The surface in question on TonB, an energy transducer from Gluconobacter japonicus, spans helices, strands and loops, and mixes hydrophobic side chains with lysines and arginines. The binder is an 80-residue miniprotein.

Target sequence: MQDQMDHPLPAPEPLPDDANPSRRGWSRSSWTVYGLACVCLTQVLGGFWYFHHQNDSRANRRASINRALTPAMKYPKNLLLRQVQDRVSLTCQVDPTGHAHGCHITDGHYMEFNQTALVFVEHAIFNPALQNGHPVKDDHYTLHINFRMK

Starting binder: QTFAEVLKQDPEMQKFYDEAKSKLSKKNIKALEAALEKKFKKKGGKPLTQFELAAVIINTLADDDPKALAEIMNLLMPSV

Computed backbone of the complex, before any changes:
Amino acid sequence: MQDQMDHPLPAPEPLPDDANPSRRGWSRSSWTVYGLACVCLTQVLGGFWYFHHQNDSRANRRASINRALTPAMKYPKNLLLRQVQDRVSLTCQVDPTGHAHGCHITDGHYMEFNQTALVFVEHAIFNPALQNGHPVKDDHYTLHINFRMK
Amino acid sequence: QTFAEVLKQDPEMQKFYDEAKSKLSKKNIKALEAALEKKFKKKGGKPLTQFELAAVIINTLADDDPKALAEIMNLLMPSV
């Protein structure tokens, strides 16, 4: 049986598998999106972790002398000429503003060395102690000073 | 032998002395060198200790250049 029609125009060629945008684009977009998301997440987590760890290391510290702002201590001339040496130990309270109070000698054999040490610490500028990043009092700051020459 | 020649045998003392001289006028350097050579000869050509070197510096400069002496005394800071 012929069902001959003289020519219907052929239907437009059906689009081949069109690289269905969802299939092909989805596969490439999925890998690209996951790759970028992974890199961004790693950088954000790494940056957050680095920032958090850096803040933790700065958040708590003991009081310390700020050497740039503190006048240098000098060897007493009279004791230098006598060739006397000693180690002086002292204890203070350092307030949150970076100033020492209540200083006293805990070890030392020569009054002039002891006085030199007390004058130094009483004029010293401290980096105050920190607790959770906030200046706090350091009740038991200790300092050891070696008055020695070669 | 001179004080300068013996001082070369102690690099730390040489460094201190050079730094101390850098704070002085040419007049005061000449005075200090003369005083150090005199002390060195009195000691029989033996090396000076840091105490002896510092003592000569103090005695030479105390009245002549108190500001330079103060700067040099800062080089003798106690250790903390």

Every structure here is computed, and every verdict on binding is a prediction drawn from scoring a modeled interface, not a measurement. Each mutant is made from, and compared with, the best design so far, called the reference. Mutations always refer to the binder.

## Mutant 1

The starting binder has no reliable placement on the target, so its contacts are unknown. What does N74D+L76A, in helix 5 and the tail that follows it, do?

Predicted affinity is lower. The mutant cannot be placed reliably either, so contacts offer no explanation.

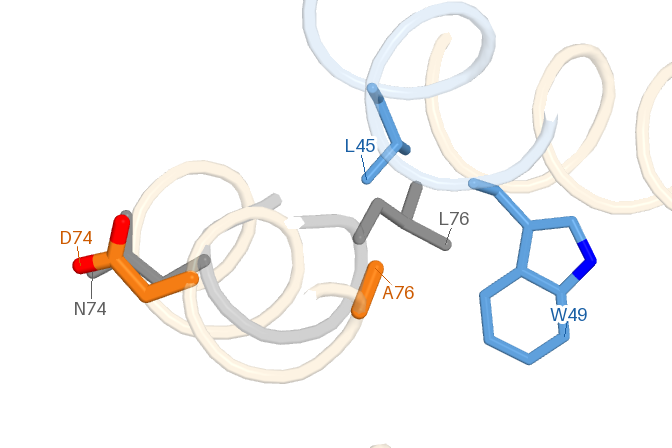
N74D+L76A near target Leu45 and Trp49, with the old binder overlaid on the new pose, old side chains gray, new ones orange and target residues blue. Dashes in these pictures mark polar contacts in a single prediction; some don't hold up in repeat predictions, and the text doesn't count them.

## Mutant 2

L76E+S79A adds a charge and removes a hydroxyl at two tail positions with no known partners. How does it compare?

It is inferior by the score. The pose remains uncertain, as does the cause.

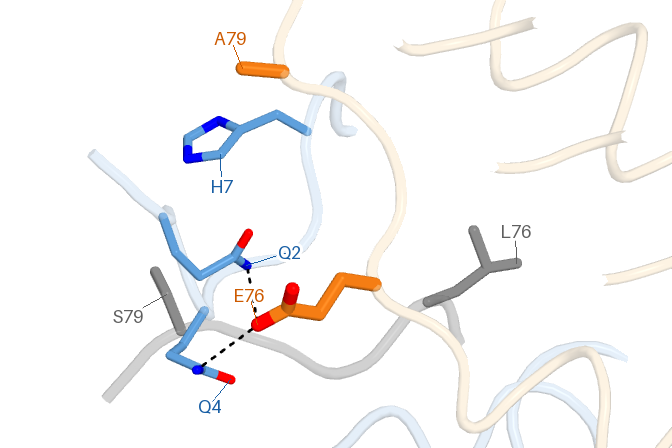
L76E+S79A near target Gln2, Gln4 and His7, with the old binder overlaid.

## Mutant 3

Binder Met77, also in the tail, has no assignable contacts. What follows when M77P restricts its backbone?

The mutation is predicted to be deleterious, again without a dependable pose to interpret.

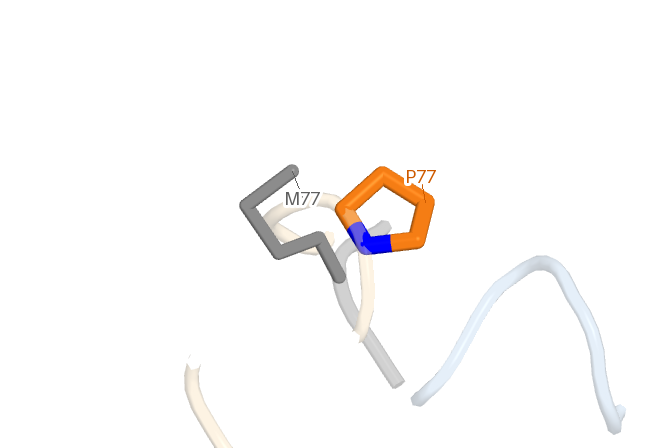
M77P, with the old binder overlaid and no target residue close enough to draw.

## Mutant 4

A68V+P78I puts branched side chains in helix 5 and the tail, where contacts are still undefined. Which way does predicted affinity move?

It is lower, for reasons the unsettled pose cannot reveal. The starting binder remains the reference.

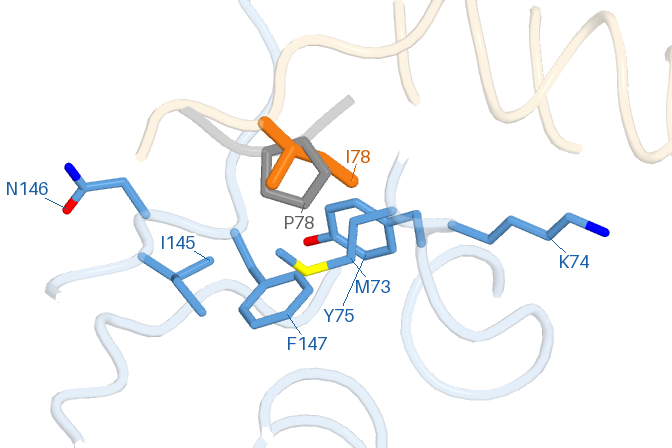
P78I near target Met73, Tyr75, Ile145 and Phe147.

## Mutant 5

M77P+V80I pairs the earlier proline with a larger terminal residue. Neither old residue has known partners, so how does the pair fare?

It is superior by the score and becomes the reference. A credible pose appears, with binder Ile80 against target Arg67, Phe120 and Leu143, and binder Pro77 grazing target Met73. Since M77P alone is unfavorable, V80I appears to make the difference, perhaps by anchoring the tail in a hydrophobic patch.

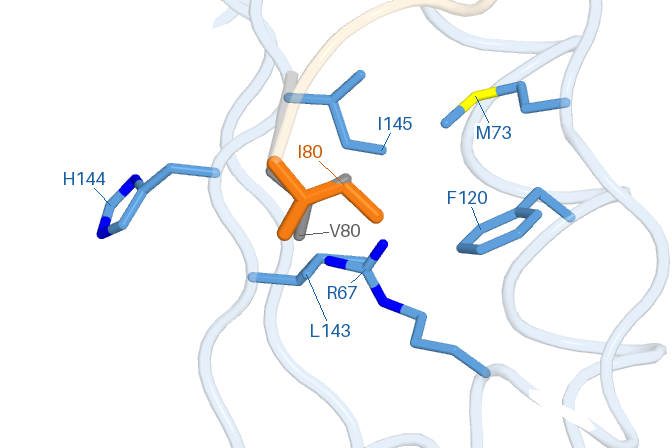
V80I near target Arg67, Phe120 and Leu143.

## Mutant 6

Binder Asn59 in helix 4 has no stable partner, and Ala70 in helix 5 only brushes target Lys74. What is the effect of N59L+A70D?

Predicted affinity is much higher, and both mutations are kept. Leu59 meets target Leu81, while Asp70 lightly contacts target Lys74 and Lys77. Binder Leu69 and Met73 also settle against target Lys77 and Tyr75, respectively. Hydrophobic burial and charge complementarity may both contribute, but their shares cannot be separated.

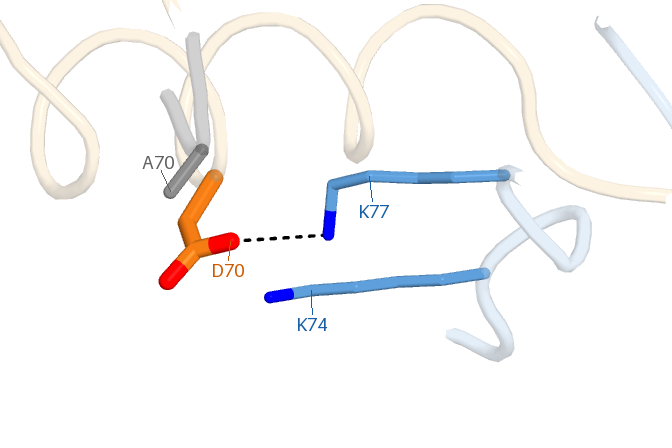
A70D near target Lys74 and Lys77.

## Mutant 7

Binder Ala62 in helix 4 makes no lasting contact with the target. What does A62E do?

It is predicted to be beneficial and is carried forward. Glu62 has no regular partner either, and binder Glu12 loses its salt bridge to target Lys150. The contacts do not explain the gain, though longer-range attraction to this basic surface might.

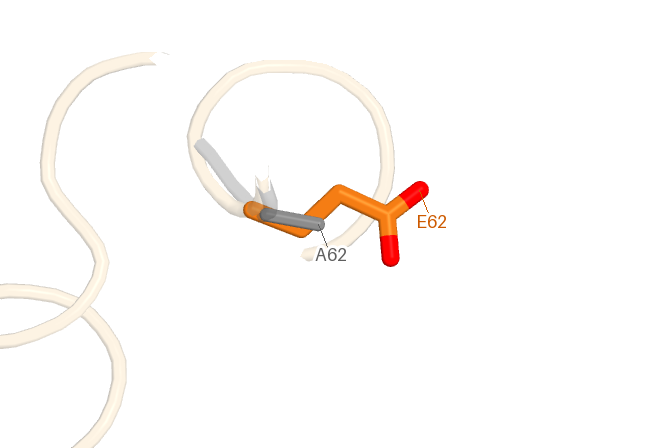
A62E, with no target residue within drawing distance.

## Mutant 8

Binder Asp10, in a loop, forms a salt bridge with target Lys150, which Glu12 in helix 2 just reaches. How does D10W+E12Q fare?

It is inferior by the score. Trp10 only skims that lysine, and Gln12 has no stable contact. Binder Glu62 gains a salt bridge to target Lys77, and Asp70 a backbone hydrogen bond to target Lys74, but binder Phe51 and Leu76 lose target Tyr75 and Met149, respectively. Removing acidic partners for the lysine plausibly contributes.

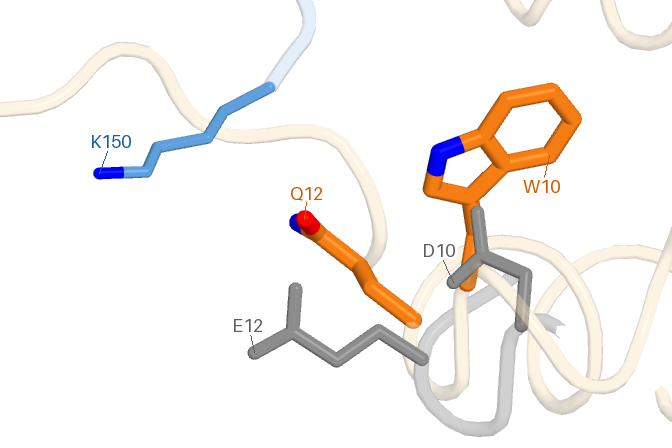
D10W+E12Q near target Lys150, with the old binder overlaid.

## Mutant 9

Binder Met13 in helix 2 makes marginal contact with target Lys150. What happens when M13A shortens it?

Predicted affinity is lower. Ala13 has no steady partner, and the salt bridge from binder Asp10 to target Lys150 disappears. The methionine may help position that neighboring loop.

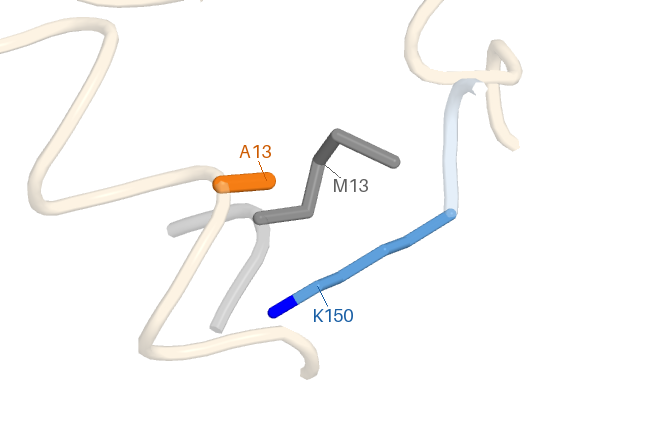
M13A near target Lys150.

## Mutant 10

In binder helix 4, Ala55 grazes target Leu80 and Leu81, while Ile58 rests against both and against target Lys77. What comes of A55W+I58F?

The pair is predicted to be strongly deleterious. The binder adopts a different pose, with Trp55 on target Met111 and Gln115, and Phe58 on target Pro76 and Glu112. The original interface probably cannot accommodate both rings.

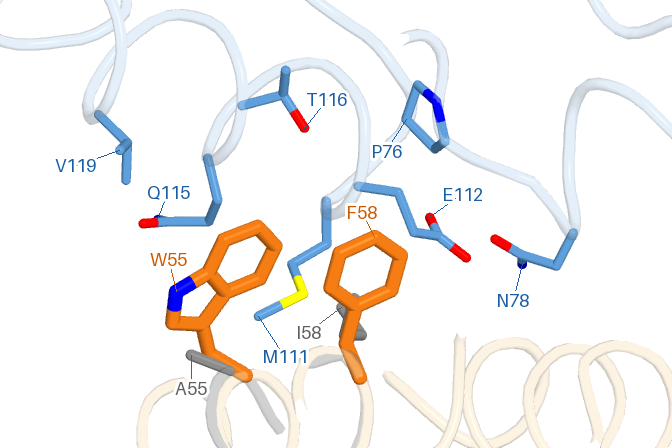
A55W+I58F near target Pro76, Met111, Glu112 and Gln115, with the old binder overlaid.

## Mutant 11

In the binder's tail, Pro78 sits against target Met73, Ile145 and Phe147, and Ile80 against target Met73 and Phe120. How does P78V+I80L compare?

It is far inferior by the score. Val78 exchanges target Ile145 for Tyr75, while the new leucine contacts target Arg67, Phe120, Leu143 and Ile145. Both positions stay hydrophobic, which suggests that shape or backbone geometry matters, although neither mutation is isolated.

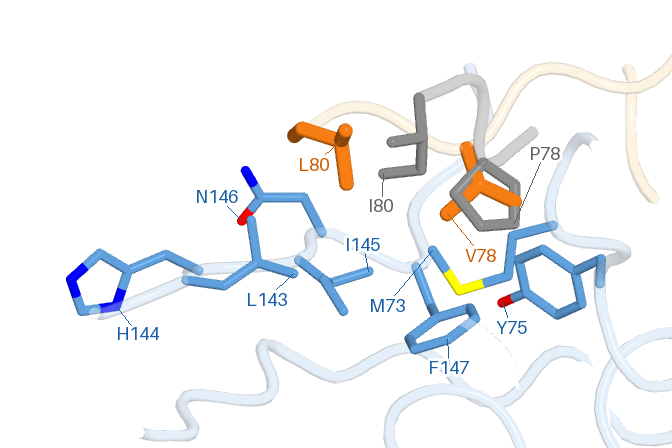
P78V+I80L near target Met73, Tyr75, Ile145 and Phe147, with the old binder overlaid.

## Mutant 12

Binder Lys41 in helix 3 has no regular target contact. Gln50 in helix 4 lies against target Met149 and Lys150, hydrogen bonding to the latter's backbone. What does K41R+Q50M do?

Predicted affinity is higher, and this mutant becomes the reference. Arg41 also lacks a partner, and Met50 retains only target Met149. A nonpolar match between methionines may outweigh the lost hydrogen bond, but an indirect effect of Arg41 is possible.

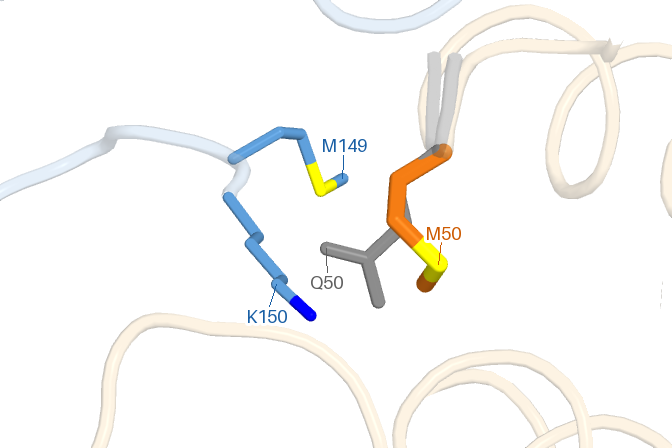
Q50M near target Met149 and Lys150.

## Mutant 13

Binder Phe51 in helix 4 nestles among target Tyr75, Leu80, Gln83, Gln85 and Met149, while Leu69 in helix 5 leans on target Lys77. What is predicted for F51Y+L69F?

Predicted affinity is much lower. Tyr51 hydrogen bonds to target Gln85 and the Met149 backbone but leaves Tyr75 and Leu80, and Phe69 scarcely reaches target Lys77. Binder Met73 and Asn74 lose contacts, while Glu62 and Ser79 gain some. The new polar interactions apparently cannot replace the lost packing.

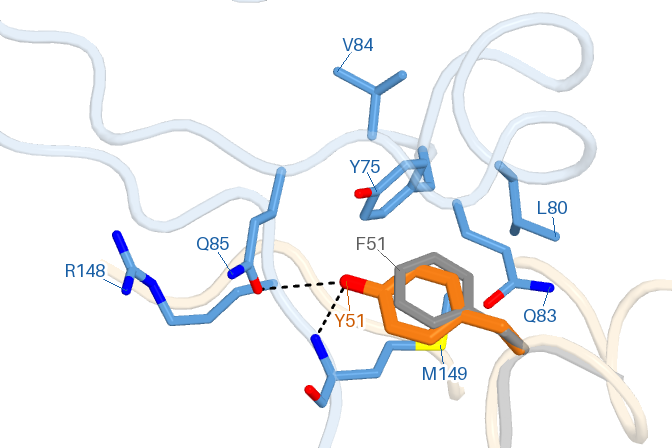
F51Y near target Tyr75, Leu80, Gln85 and Met149.

## Mutant 14

Binder Phe51 occupies that same pocket, and Asp70 now lies against target Lys74 in a salt bridge. What follows from F51A+D70A?

The mutant is far inferior by the score and can no longer be placed with confidence. Losing an aromatic anchor and a charge pair together is the likely cause.

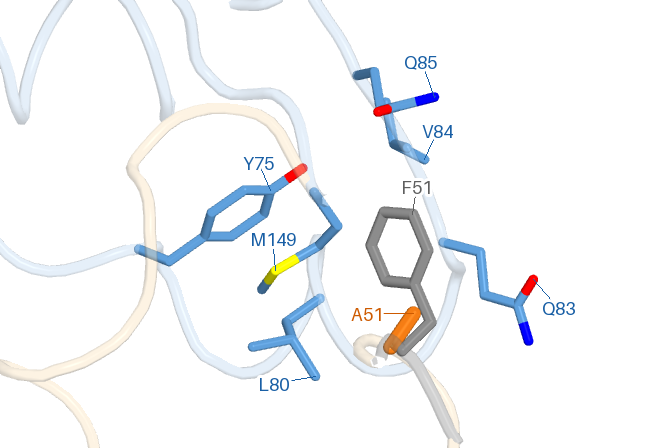
F51A laid onto the earlier pose, near target Tyr75, Leu80 and Met149.

## Mutant 15

Binder Met73 in helix 5 covers target Lys74, Tyr75 and Lys77. Binder Ile80 contacts target Met73, Phe120 and Ile145, with a backbone hydrogen bond to Arg67. How does M73V+I80F fare?

It is predicted to be strongly deleterious. Phe80 additionally reaches target Ile65 and Leu143, but Val73 only brushes target Tyr75 and Lys77. Despite gains elsewhere, binder Asn74 loses its hydrogen bond, and Pro77 leaves target Arg148 and Met149. Valine may be too short, or the ring may displace the tail.

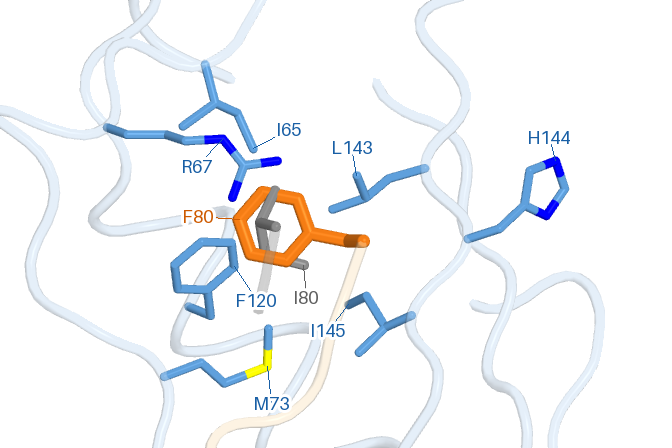
I80F near target Ile65, Arg67, Phe120 and Leu143.

## Mutant 16

Binder Pro78 contacts target Met73, Ile145 and Phe147. What does P78F do by itself?

Predicted affinity is much lower. Phe78 gains target Lys74 and Tyr75 but loses Ile145, and binder Leu69 and Met73 both give up packing. Proline's compact, constrained ring probably lets the tail and helix 5 fit at the same time.

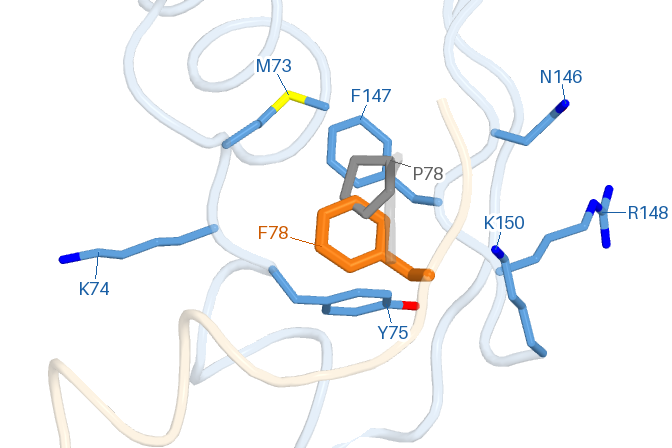
P78F near target Met73, Lys74, Tyr75 and Phe147.

## Mutant 17

Binder Asn74 in helix 5 hydrogen bonds to target Lys74, and Pro78 holds the contacts just described. What about N74F+P78M?

It is far inferior by the score. Phe74 lies on target Ala72, Met73 and Lys74 without the hydrogen bond, while Met78 abandons target Ile145 and Phe147 for Lys74 and Tyr75. Binder Leu69 and Met73 again lose packing. This fits a need for proline, though N74F may share the blame.

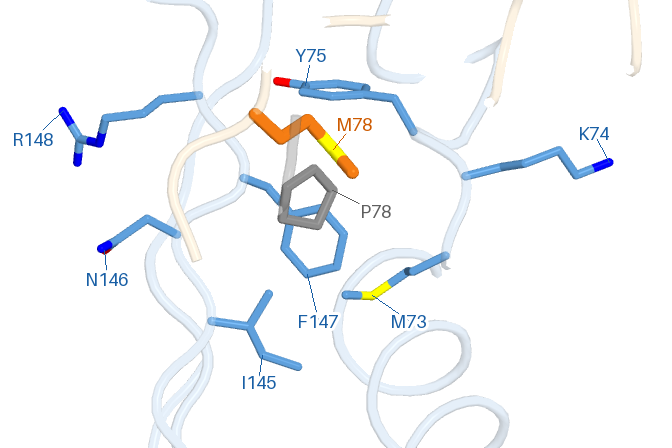
P78M near target Met73, Lys74, Tyr75 and Ile145.

## Mutant 18

In the reference, binder Glu12 again forms a salt bridge with target Lys150, and Ala54 in helix 4 touches target Leu80. What is the effect of E12K+A54L?

The pair is predicted to be strongly deleterious. Lys12 has no stable partner, and although Leu54 adds target Met149, the tail loses packing against target Arg148 and its hydrogen bond to Arg67. Charge repulsion, crowding or both could be responsible.

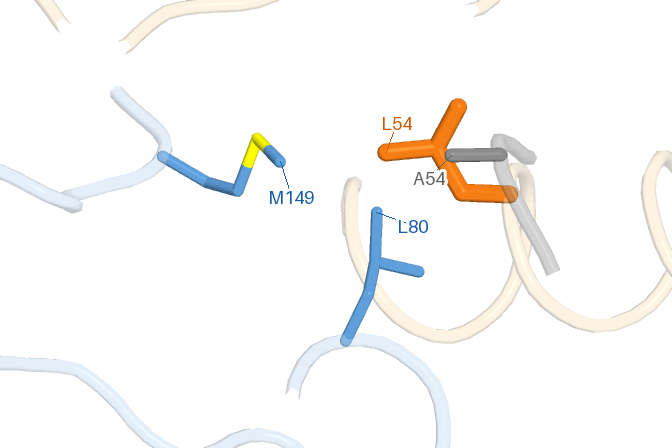
A54L near target Leu80 and Met149.

## What the predictions favor

The best design is mutant 12, which carries K41R+Q50M+N59L+A62E+A70D+M77P+V80I. Its predicted affinity is much higher than the starting binder's, and its interface is modeled with confidence.

Final sequence: QTFAEVLKQDPEMQKFYDEAKSKLSKKNIKALEAALEKKFRKKGGKPLTMFELAAVIILTLEDDDPKALDEIMNLLPPSI

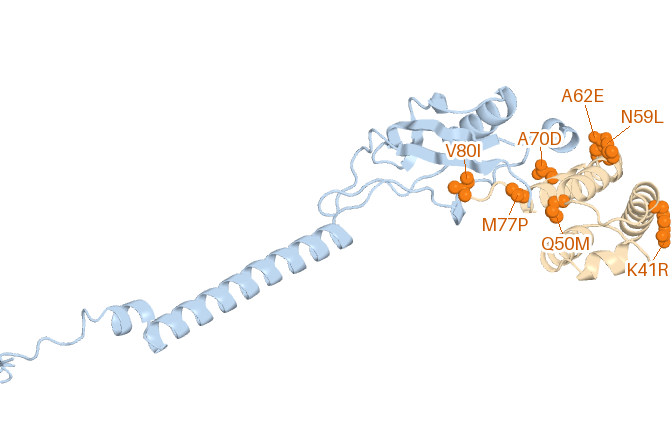
The final complex, with the target pale blue, the binder pale orange and side chains that differ from the start as orange spheres.

The predictions favor closely fitted hydrophobic side chains. On binder helix 4, Phe51 fills the pocket by target Tyr75 and Leu80, Met50 meets target Met149, and the smaller Ala54 and Ile58 cover target Leu80. On helix 5, Leu69 and Met73 lie along target Lys77. In the tail, Leu76 and Pro77 contact target Met149, Pro78 sits on target Ile145 and Phe147, and Ile80 reaches target Phe120.

Around this core, they favor acidic and polar groups: Asp70 and Asn74 for target Lys74, and Glu12 for target Lys150. Binder Met13 and Glu62 are each preferred to alanine, even without steady contacts in the final model.

They disfavor replacing binder Pro78, most clearly with phenylalanine. Paired mutations also argue, less specifically, against altering Phe51 or Ile80, shortening binder Met73, enlarging positions 54, 55 and 58, or removing acids near the target's lysines. In these models, extra bulk and new contacts seldom compensate for disturbing the existing fit.